# Side-chain substitutions in a minibinder against a bacterial ester cyclase

A loop methionine, met by side chains from both binder helices, is the most distinctive residue of this site on the target, a bacterial ester cyclase. Binding, like every structure described here, is predicted by computer from a model's assessment of the interface, not measured.

Target sequence: MNTQLDEHAARRIITPFYDLFSAKRRDFDKGLAVLADDWRSYYNNDDYLGKEHTATFLRRLFNLIPDIDVEIRQLFVNGEFVTVRSALTGTPSDTFMGVPYGGRSFNIMTIDIHQIRDGKIVALYHAENWATAIEQLSATSGDDPIRV

Starting sequence of the 94-residue binder: SIGDMIADQMRIFLKGDPVRGEVRISVEVDIEPSPDDPGRLDFTFRGEIRFRGRTHRYEVRASADKASAYARRAVVVNALFEFMGKLFVVIQDN

A model of the two together, with the target as the first chain:
């Protein structure tokens, strides 16, 4: 019989991963320890990064956005899946997506679906409103640096 | 160009950590009206990463409503993050 993961256990398992996105609470050892060895982070339908490649990517992202922070807004559990809606904020310290540094910050929604097995996250399916972040970072000129 | 912006962002992402070897990045973008729907644009992003004697080539295809600035921006942003993922695989695995 498949036993549904309870919300408290789900929150306990995923919290160290979300703490990576908070400079005050960040601990890469703890954040990566909740991920299975063969964990996959899907950033598209069929495209993913493994655990070590994701860790490298996150370190570089956090260097560029040193005050990045995440606030969990909603968490839902259904079977072995945990859906998390969050607010992600940050102030890029250098050019970001063609927008020069201007001291402006973004505040965007993220949606994550985690699959949990044996107390570890085995897969992540995620989406973030980065296009909205670019709008927010470039808002005062009305000009979008990404023009087509 | 959009391709140059993408390549520049990939280089900015490399700042702060040593990379053992020169990384050469280029991105070209072709944008054409969709043959089956003139109200849409078809994007083809072609990326090349040269690192430690190897050349890695990637292609991202997408389409967007021609009239939607948001949709066009989202296509470009998604291609950039896809290429940044490929970049980290290249530099970490080689």
């Amino acid at each position: 019989m498949n036993t549904q993961l309870d919300e408290h256990a789900a929150r306990r398992i995923i919290t160290p991963f979300y703490d990576l996105f908070s400079a005050k609470r960040r601990d890469f050892d703890k954040g990566l320890a909740v991920l299975a060895d063969d964990w996959r982070s899907y950033y598209n339908n069929d495209d993913y990064l493994g655990k070590e490649h994701t860790a490298t990517f996150l370190r570089r992202l956090f260097n560029l956005i040193p005050d990045i922070d995440v606030e969990i807004r909603q968490l839902f559990v259904n079977g072995e899946f945990v859906t998390v809606r969050s607010a992600l904020t940050g102030t890029p310290s250098d050019t970001f997506m063609g927008v020069p540094y201007g001291g402006r910050s973004f505040n965007i929604m993220t949606i994550d679906i985690h699959q949990i097995r044996d107390g570890k996250i085995v897969a992540l399916y995620h989406a973030e409103n980065w296009a909205t972040a670019i709008e927010q970072l470039s808002a005062t000129s009305g000009d979008d640096p990404i023009r087509v | 160009s959009i391709g140059d912006m993408i390549a520049d962002q990939m280089r900015i992402f490399l700042k702060g950590d040593p990379v053992r070897g020169e990384v050469r990045i280029s991105v070209e973008v072709d944008i054409e009206p969709s043959p089956d729907d003139p109200g849409r644009l078809d994007f083809t992003f072609r990326g090349e990463i040269r690192f430690r004697g190897r050349t890695h080539r990637y292609e991202v295809r997408a389409s967007a409503d021609k009239a939607s600035a948001y949709a066009r921006r989202a296509v470009v942003v998604n291609a950039l993050f896809e290429f940044m993922g490929k970049l980290f695989v290249v530099i970490q695995d080689n």

Each step alters the template, the best design so far, and is compared with it.

## Step 1: I to K at position 12

I12, in the binder's first helix, rests against target D94 and T95. The substitution is predicted to be neutral and is not kept. K12 contacts target L64 instead of pairing with D94, and binder Q9 loses its hydrogen bond to the T95 backbone, suggesting that the lost contacts matter little.

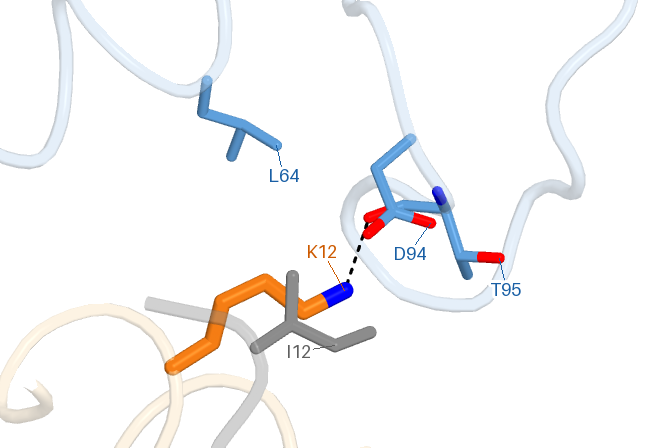
I to K at position 12, with the old side chain gray, the new one orange and target L64, D94 and T95 blue. In every panel, a dashed line is a polar contact in that particular model; the text goes by what most predictions agree on, which may be fewer bonds.

## Step 2: D to P at position 65

D65, in the binder's third strand, has no stable contact with the target. Proline is predicted to be harmless, and the template stays the same. P65 makes no lasting contact either.

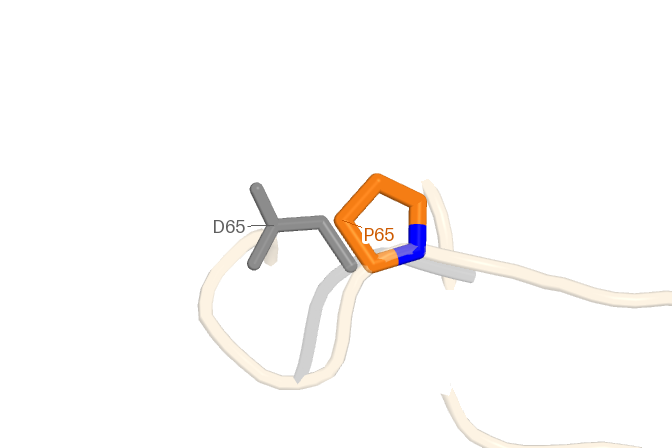
D to P at position 65, with no target residue close enough to show.

## Step 3: D to E at position 17

Binder loop residue D17 lies against target R60 and forms a salt bridge with it. Predicted binding is essentially unchanged, so aspartate stays. E17 preserves the bridge, which may explain the tolerance.

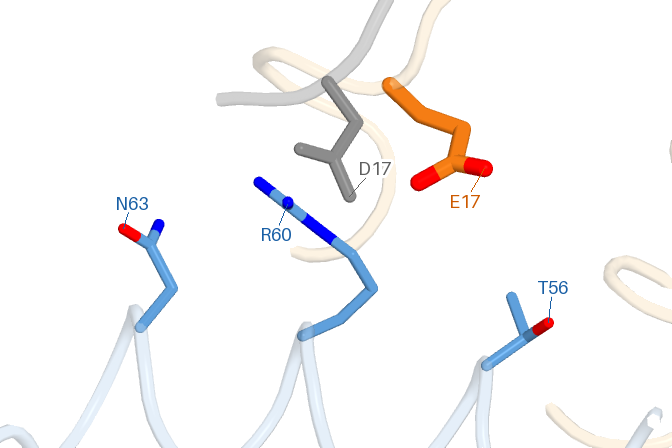
D to E at position 17, with target T56, R60 and N63.

## Step 4: P to D at position 18

Binder P18, in the same loop, only grazes target R60. The substitution is predicted to be neutral and is set aside. Despite its complementary charge, D18 forms no persistent contact with the arginine.

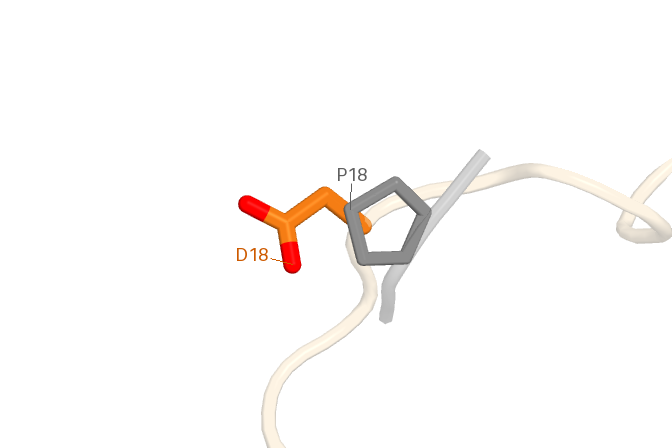
P to D at position 18, with no target residue near enough to draw.

## Step 5: Q to E at position 92

Q92, in the binder's second helix, contacts target H53 and T56 and hydrogen-bonds to the latter. Glutamate is predicted to be harmless but is not adopted. E92 keeps these interactions while approaching the like charge of target E52, and binder D17 gains a backbone hydrogen bond to target R60.

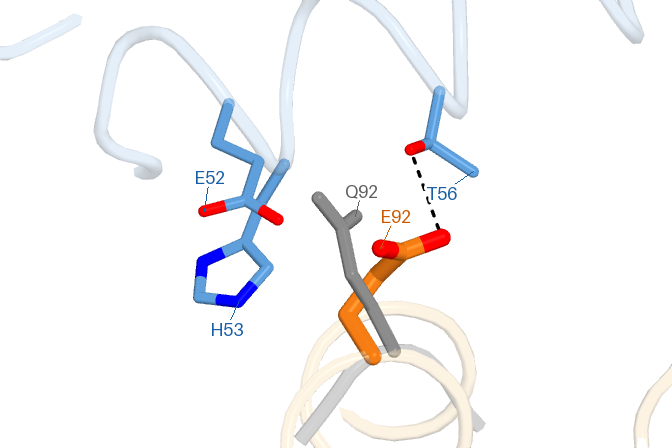
Q to E at position 92, with target E52, H53 and T56.

## Step 6: F to Y at position 13

F13, in the binder's first helix, sits against target F57, L61 and L64. Tyrosine is predicted to weaken binding and is rejected. Y13 contacts target F57 and R60 but neither leucine, plausibly because a hydroxyl suits this nonpolar patch poorly.

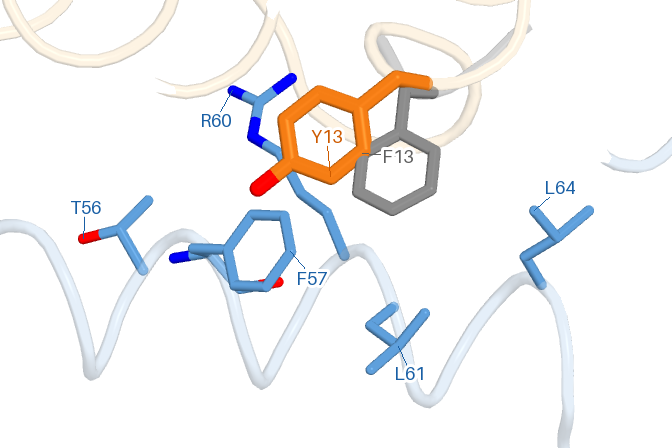
F to Y at position 13, with target F57, R60, L61 and L64.

## Step 7: D to A at position 17

Binder D17 is still salt-bridged to target R60. Alanine is predicted to strengthen binding and enters the template. A17 lies against R60 without the bridge, and binder Y70 gains contact with target T132. An exposed ion pair may barely repay the cost of shedding water, though the contacts do not clearly explain the gain.

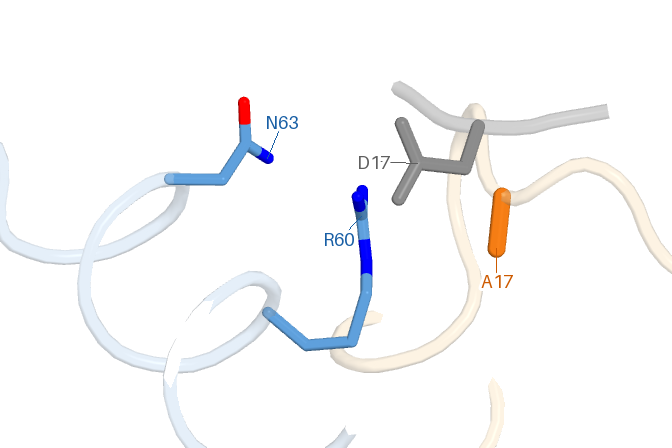
D to A at position 17, with target R60 and N63.

## Step 8: G to W at position 16 and N to T at position 78

Binder loop residue G16 brushes target R60, while N78, in the binder's second helix, has no stable partner on the target. The pair is predicted to be strongly deleterious and is discarded. W16 contacts target N63 and L64, with a backbone hydrogen bond to N63, and T78 just reaches target N44. However, binder F13 and K15 lose their backbone hydrogen bonds to R60. Replacing the flexible glycine may distort the loop, but neither substitution is tested alone.

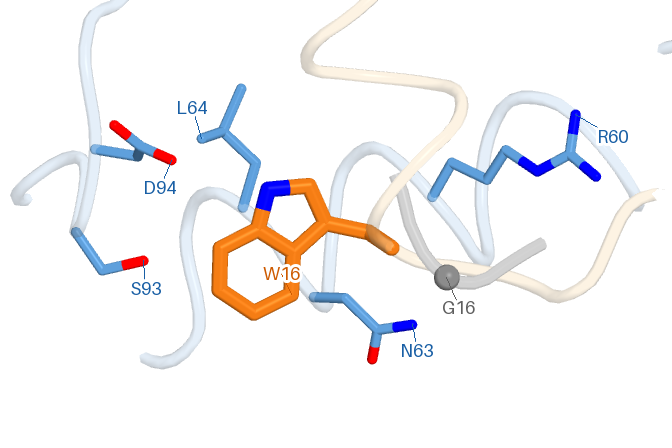
G to W at position 16, with target R60, N63, L64 and D94.

## Step 9: F to Y at position 81

F81, in the binder's second helix, nestles among target F57, M97 and W130. Tyrosine is predicted to be harmful, so phenylalanine remains. Y81 hydrogen-bonds to target E128 and W130 but leaves F57 and M97. The new polar bonds apparently fail to compensate for the lost hydrophobic packing.

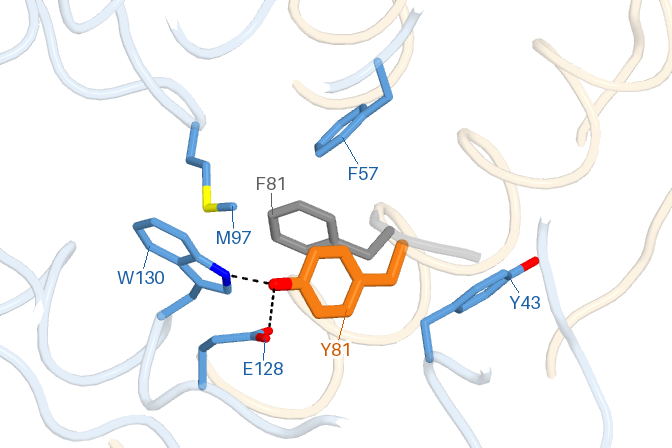
F to Y at position 81, with target F57, M97, E128 and W130.

## Step 10: D to P at position 65 and F to M at position 88

Binder D65 lies off the interface, whereas F88, in the second helix, meets target T56, F57 and R60. The pair is predicted to be beneficial, and both substitutions are carried forward. M88 keeps the same partners, and P65 has none. Because proline alone is neutral in step 2, methionine probably supplies the gain, perhaps by fitting this surface more flexibly than a ring.

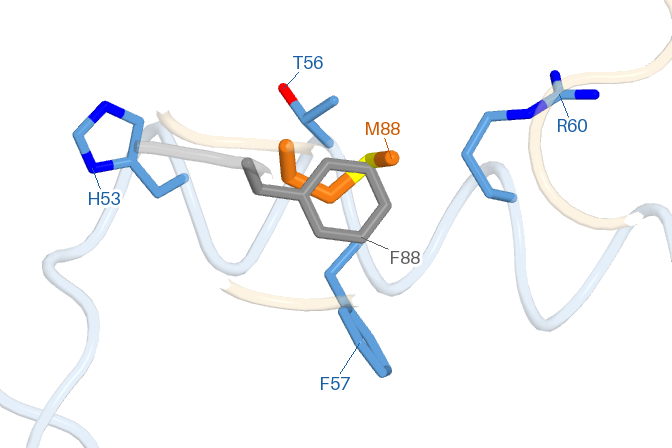
F to M at position 88, with target H53, T56, F57 and R60.

## Step 11: E to W at position 82

E82, in the binder's second helix, touches target Y43 and lies near the like charge of target D47. Tryptophan is predicted to be neutral and is not retained. W82 contacts both residues and hydrogen-bonds to D47, so the apparent repulsion may have cost little.

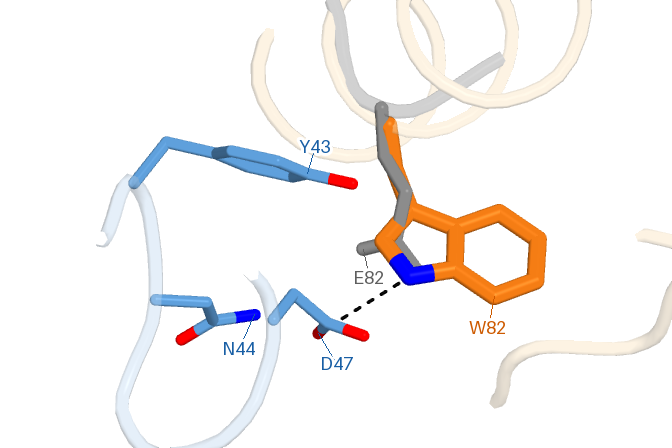
E to W at position 82, with target Y43, N44 and D47.

## Step 12: L to P at position 14

L14 ends the binder's first helix, in marginal contact with target R60. Proline is predicted to weaken binding greatly and is rejected. P14 is equally peripheral, but other binder residues lose interactions with the target: Q9 its hydrogen bond to T95, I12 its contact with D94, and F13 its backbone bond to R60. Lacking an amide hydrogen, proline probably disturbs the helix that positions them.

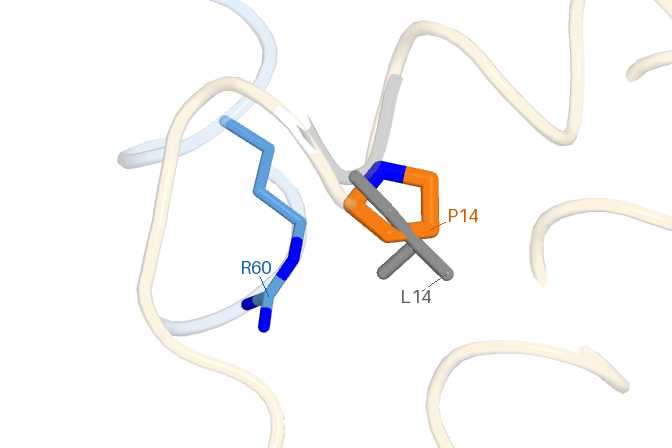
L to P at position 14, with target R60.

## Step 13: G to D at position 39 and F to W at position 81

Binder G39 is in a loop with no stable target contact, and binder F81 engages target F57, M97 and W130. The combination is predicted to be deleterious and is dropped. D39 stays off the interface. W81 keeps the old partners and adds target F96, while binder R73 loses its salt bridge to target E135 and binder K86 gains one to target D47. The larger ring may shift the helix, although an effect of D39 cannot be excluded.

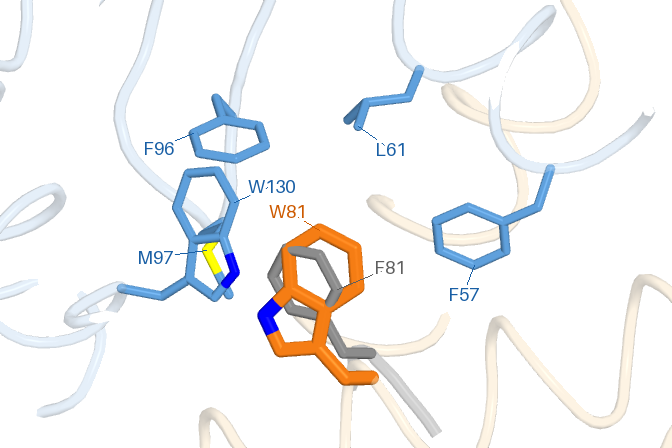
F to W at position 81, with target F57, F96, M97 and W130.

## Step 14: F to Y at position 13

In the current template, binder F13 contacts target F57, R60 and L61, with a backbone hydrogen bond to R60. Tyrosine is again predicted to be harmful and is not kept. This time Y13 preserves every partner and adds target L64, so lost packing cannot explain both results. A penalty for burying the hydroxyl could.

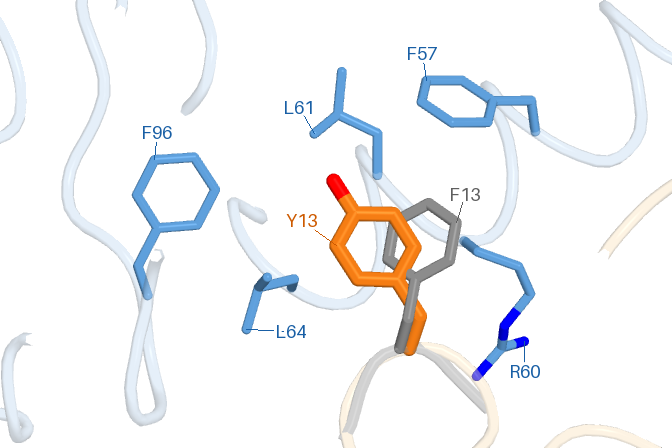
F to Y at position 13, with target F57, R60, L61, L64 and F96.

## Step 15: K to A at position 15 and A to D at position 17

Binder loop residue K15 forms a salt bridge with target D94 and a backbone hydrogen bond to target R60, which binder A17 also touches. The pair is predicted to be neutral, leaving the template unchanged. A15 loses both interactions, but D17 and binder G16 gain backbone hydrogen bonds to target R60 and N63, respectively. These changes may offset each other.

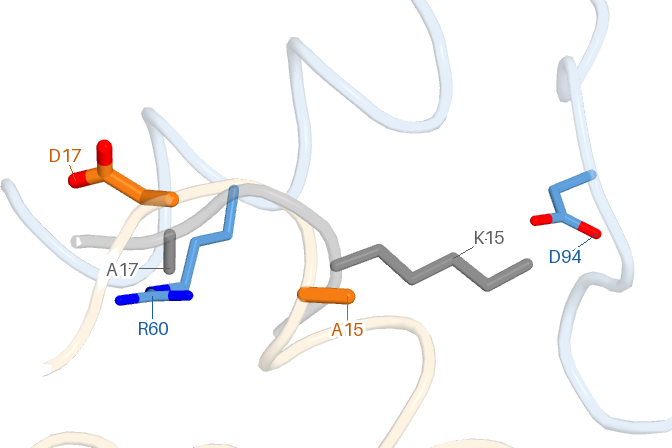
K to A at position 15 and A to D at position 17, with target R60 and D94.

## Step 16: L to A at position 80

L80, in the binder's second helix, leans on target M97. Alanine is predicted to be helpful and joins the template. A80 still contacts M97, and binder F81 now reaches target F96, although binder Q9 and R73 lose their bonds to target T95 and E135, respectively. The smaller side chain may let the target loop settle closer to F81.

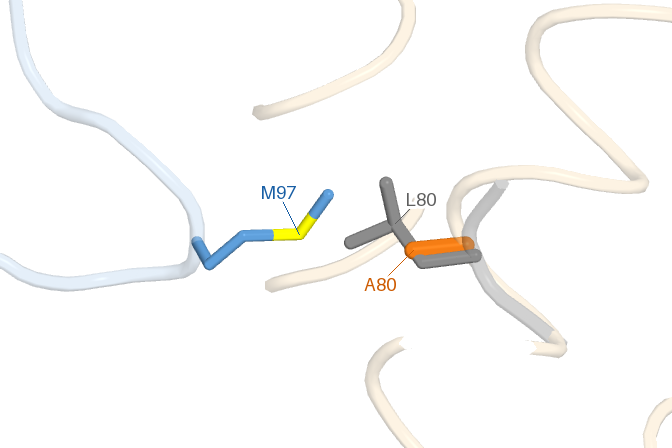
L to A at position 80, with target M97.

## Step 17: Q to V at position 9 and F to M at position 81

Q9, in the binder's first helix, contacts target F96 and M97 and hydrogen-bonds to the M97 backbone. Binder F81 touches both, along with target F57 and W130. The pair is predicted to be severely harmful and is discarded. V9 loses the hydrogen bond, neither new residue reaches F96, and binder M5 and V77 separate from M97. Packing around that methionine seems to loosen, but each substitution's share is unresolved.

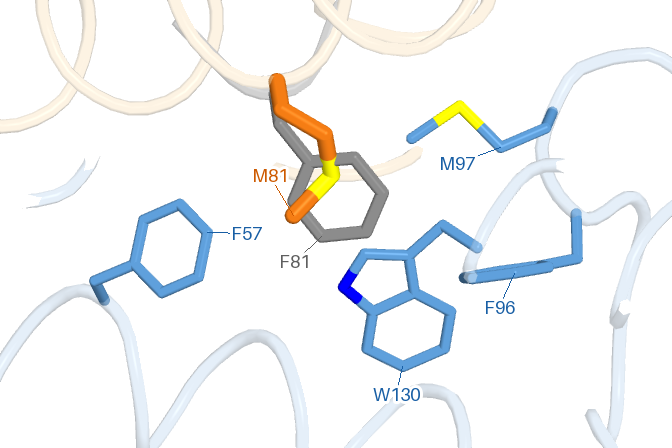
F to M at position 81, with target F57, F96, M97 and W130.

## The resulting design and what the target favors

The best design comes from step 16 and is predicted to bind far more strongly than the start, with a confidently modelled interface. It carries D to A at position 17, D to P at position 65, L to A at position 80 and F to M at position 88.

Final sequence: SIGDMIADQMRIFLKGAPVRGEVRISVEVDIEPSPDDPGRLDFTFRGEIRFRGRTHRYEVRASAPKASAYARRAVVVNAAFEFMGKLMVVIQDN

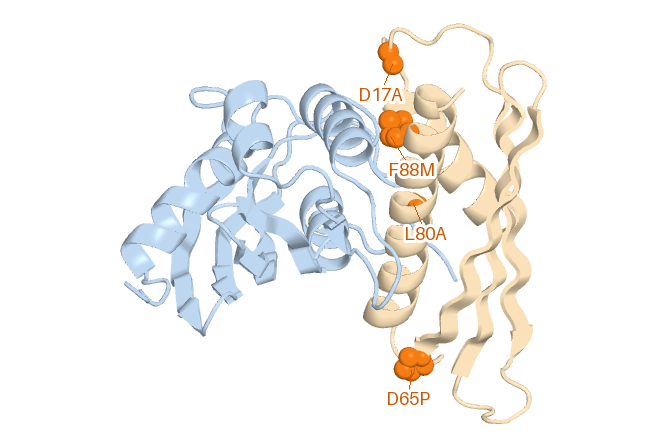
The final complex, with the target pale blue, the binder pale orange and side chains that differ from the start as orange spheres.

The predictions favor a hydrophobic interface built on binder F13, against target F57 and L61, and binder F81, against target F57, F96, M97 and W130. Around these, they prefer alanine at binder positions 17 and 80 and probably methionine at 88. Glutamine at 9, bonded to the target backbone, and glycine at 16 appear worth keeping, though each is changed only in a pair. Binder contacts with the target's tail at I146 and V148 persist but are not directly tested.

Altering charge at binder positions 12, 18, 82 or 92 brings no predicted benefit. The predictions disfavor a ring hydroxyl at 13 or 81, proline at 14 and, less certainly, tryptophan or methionine at 81.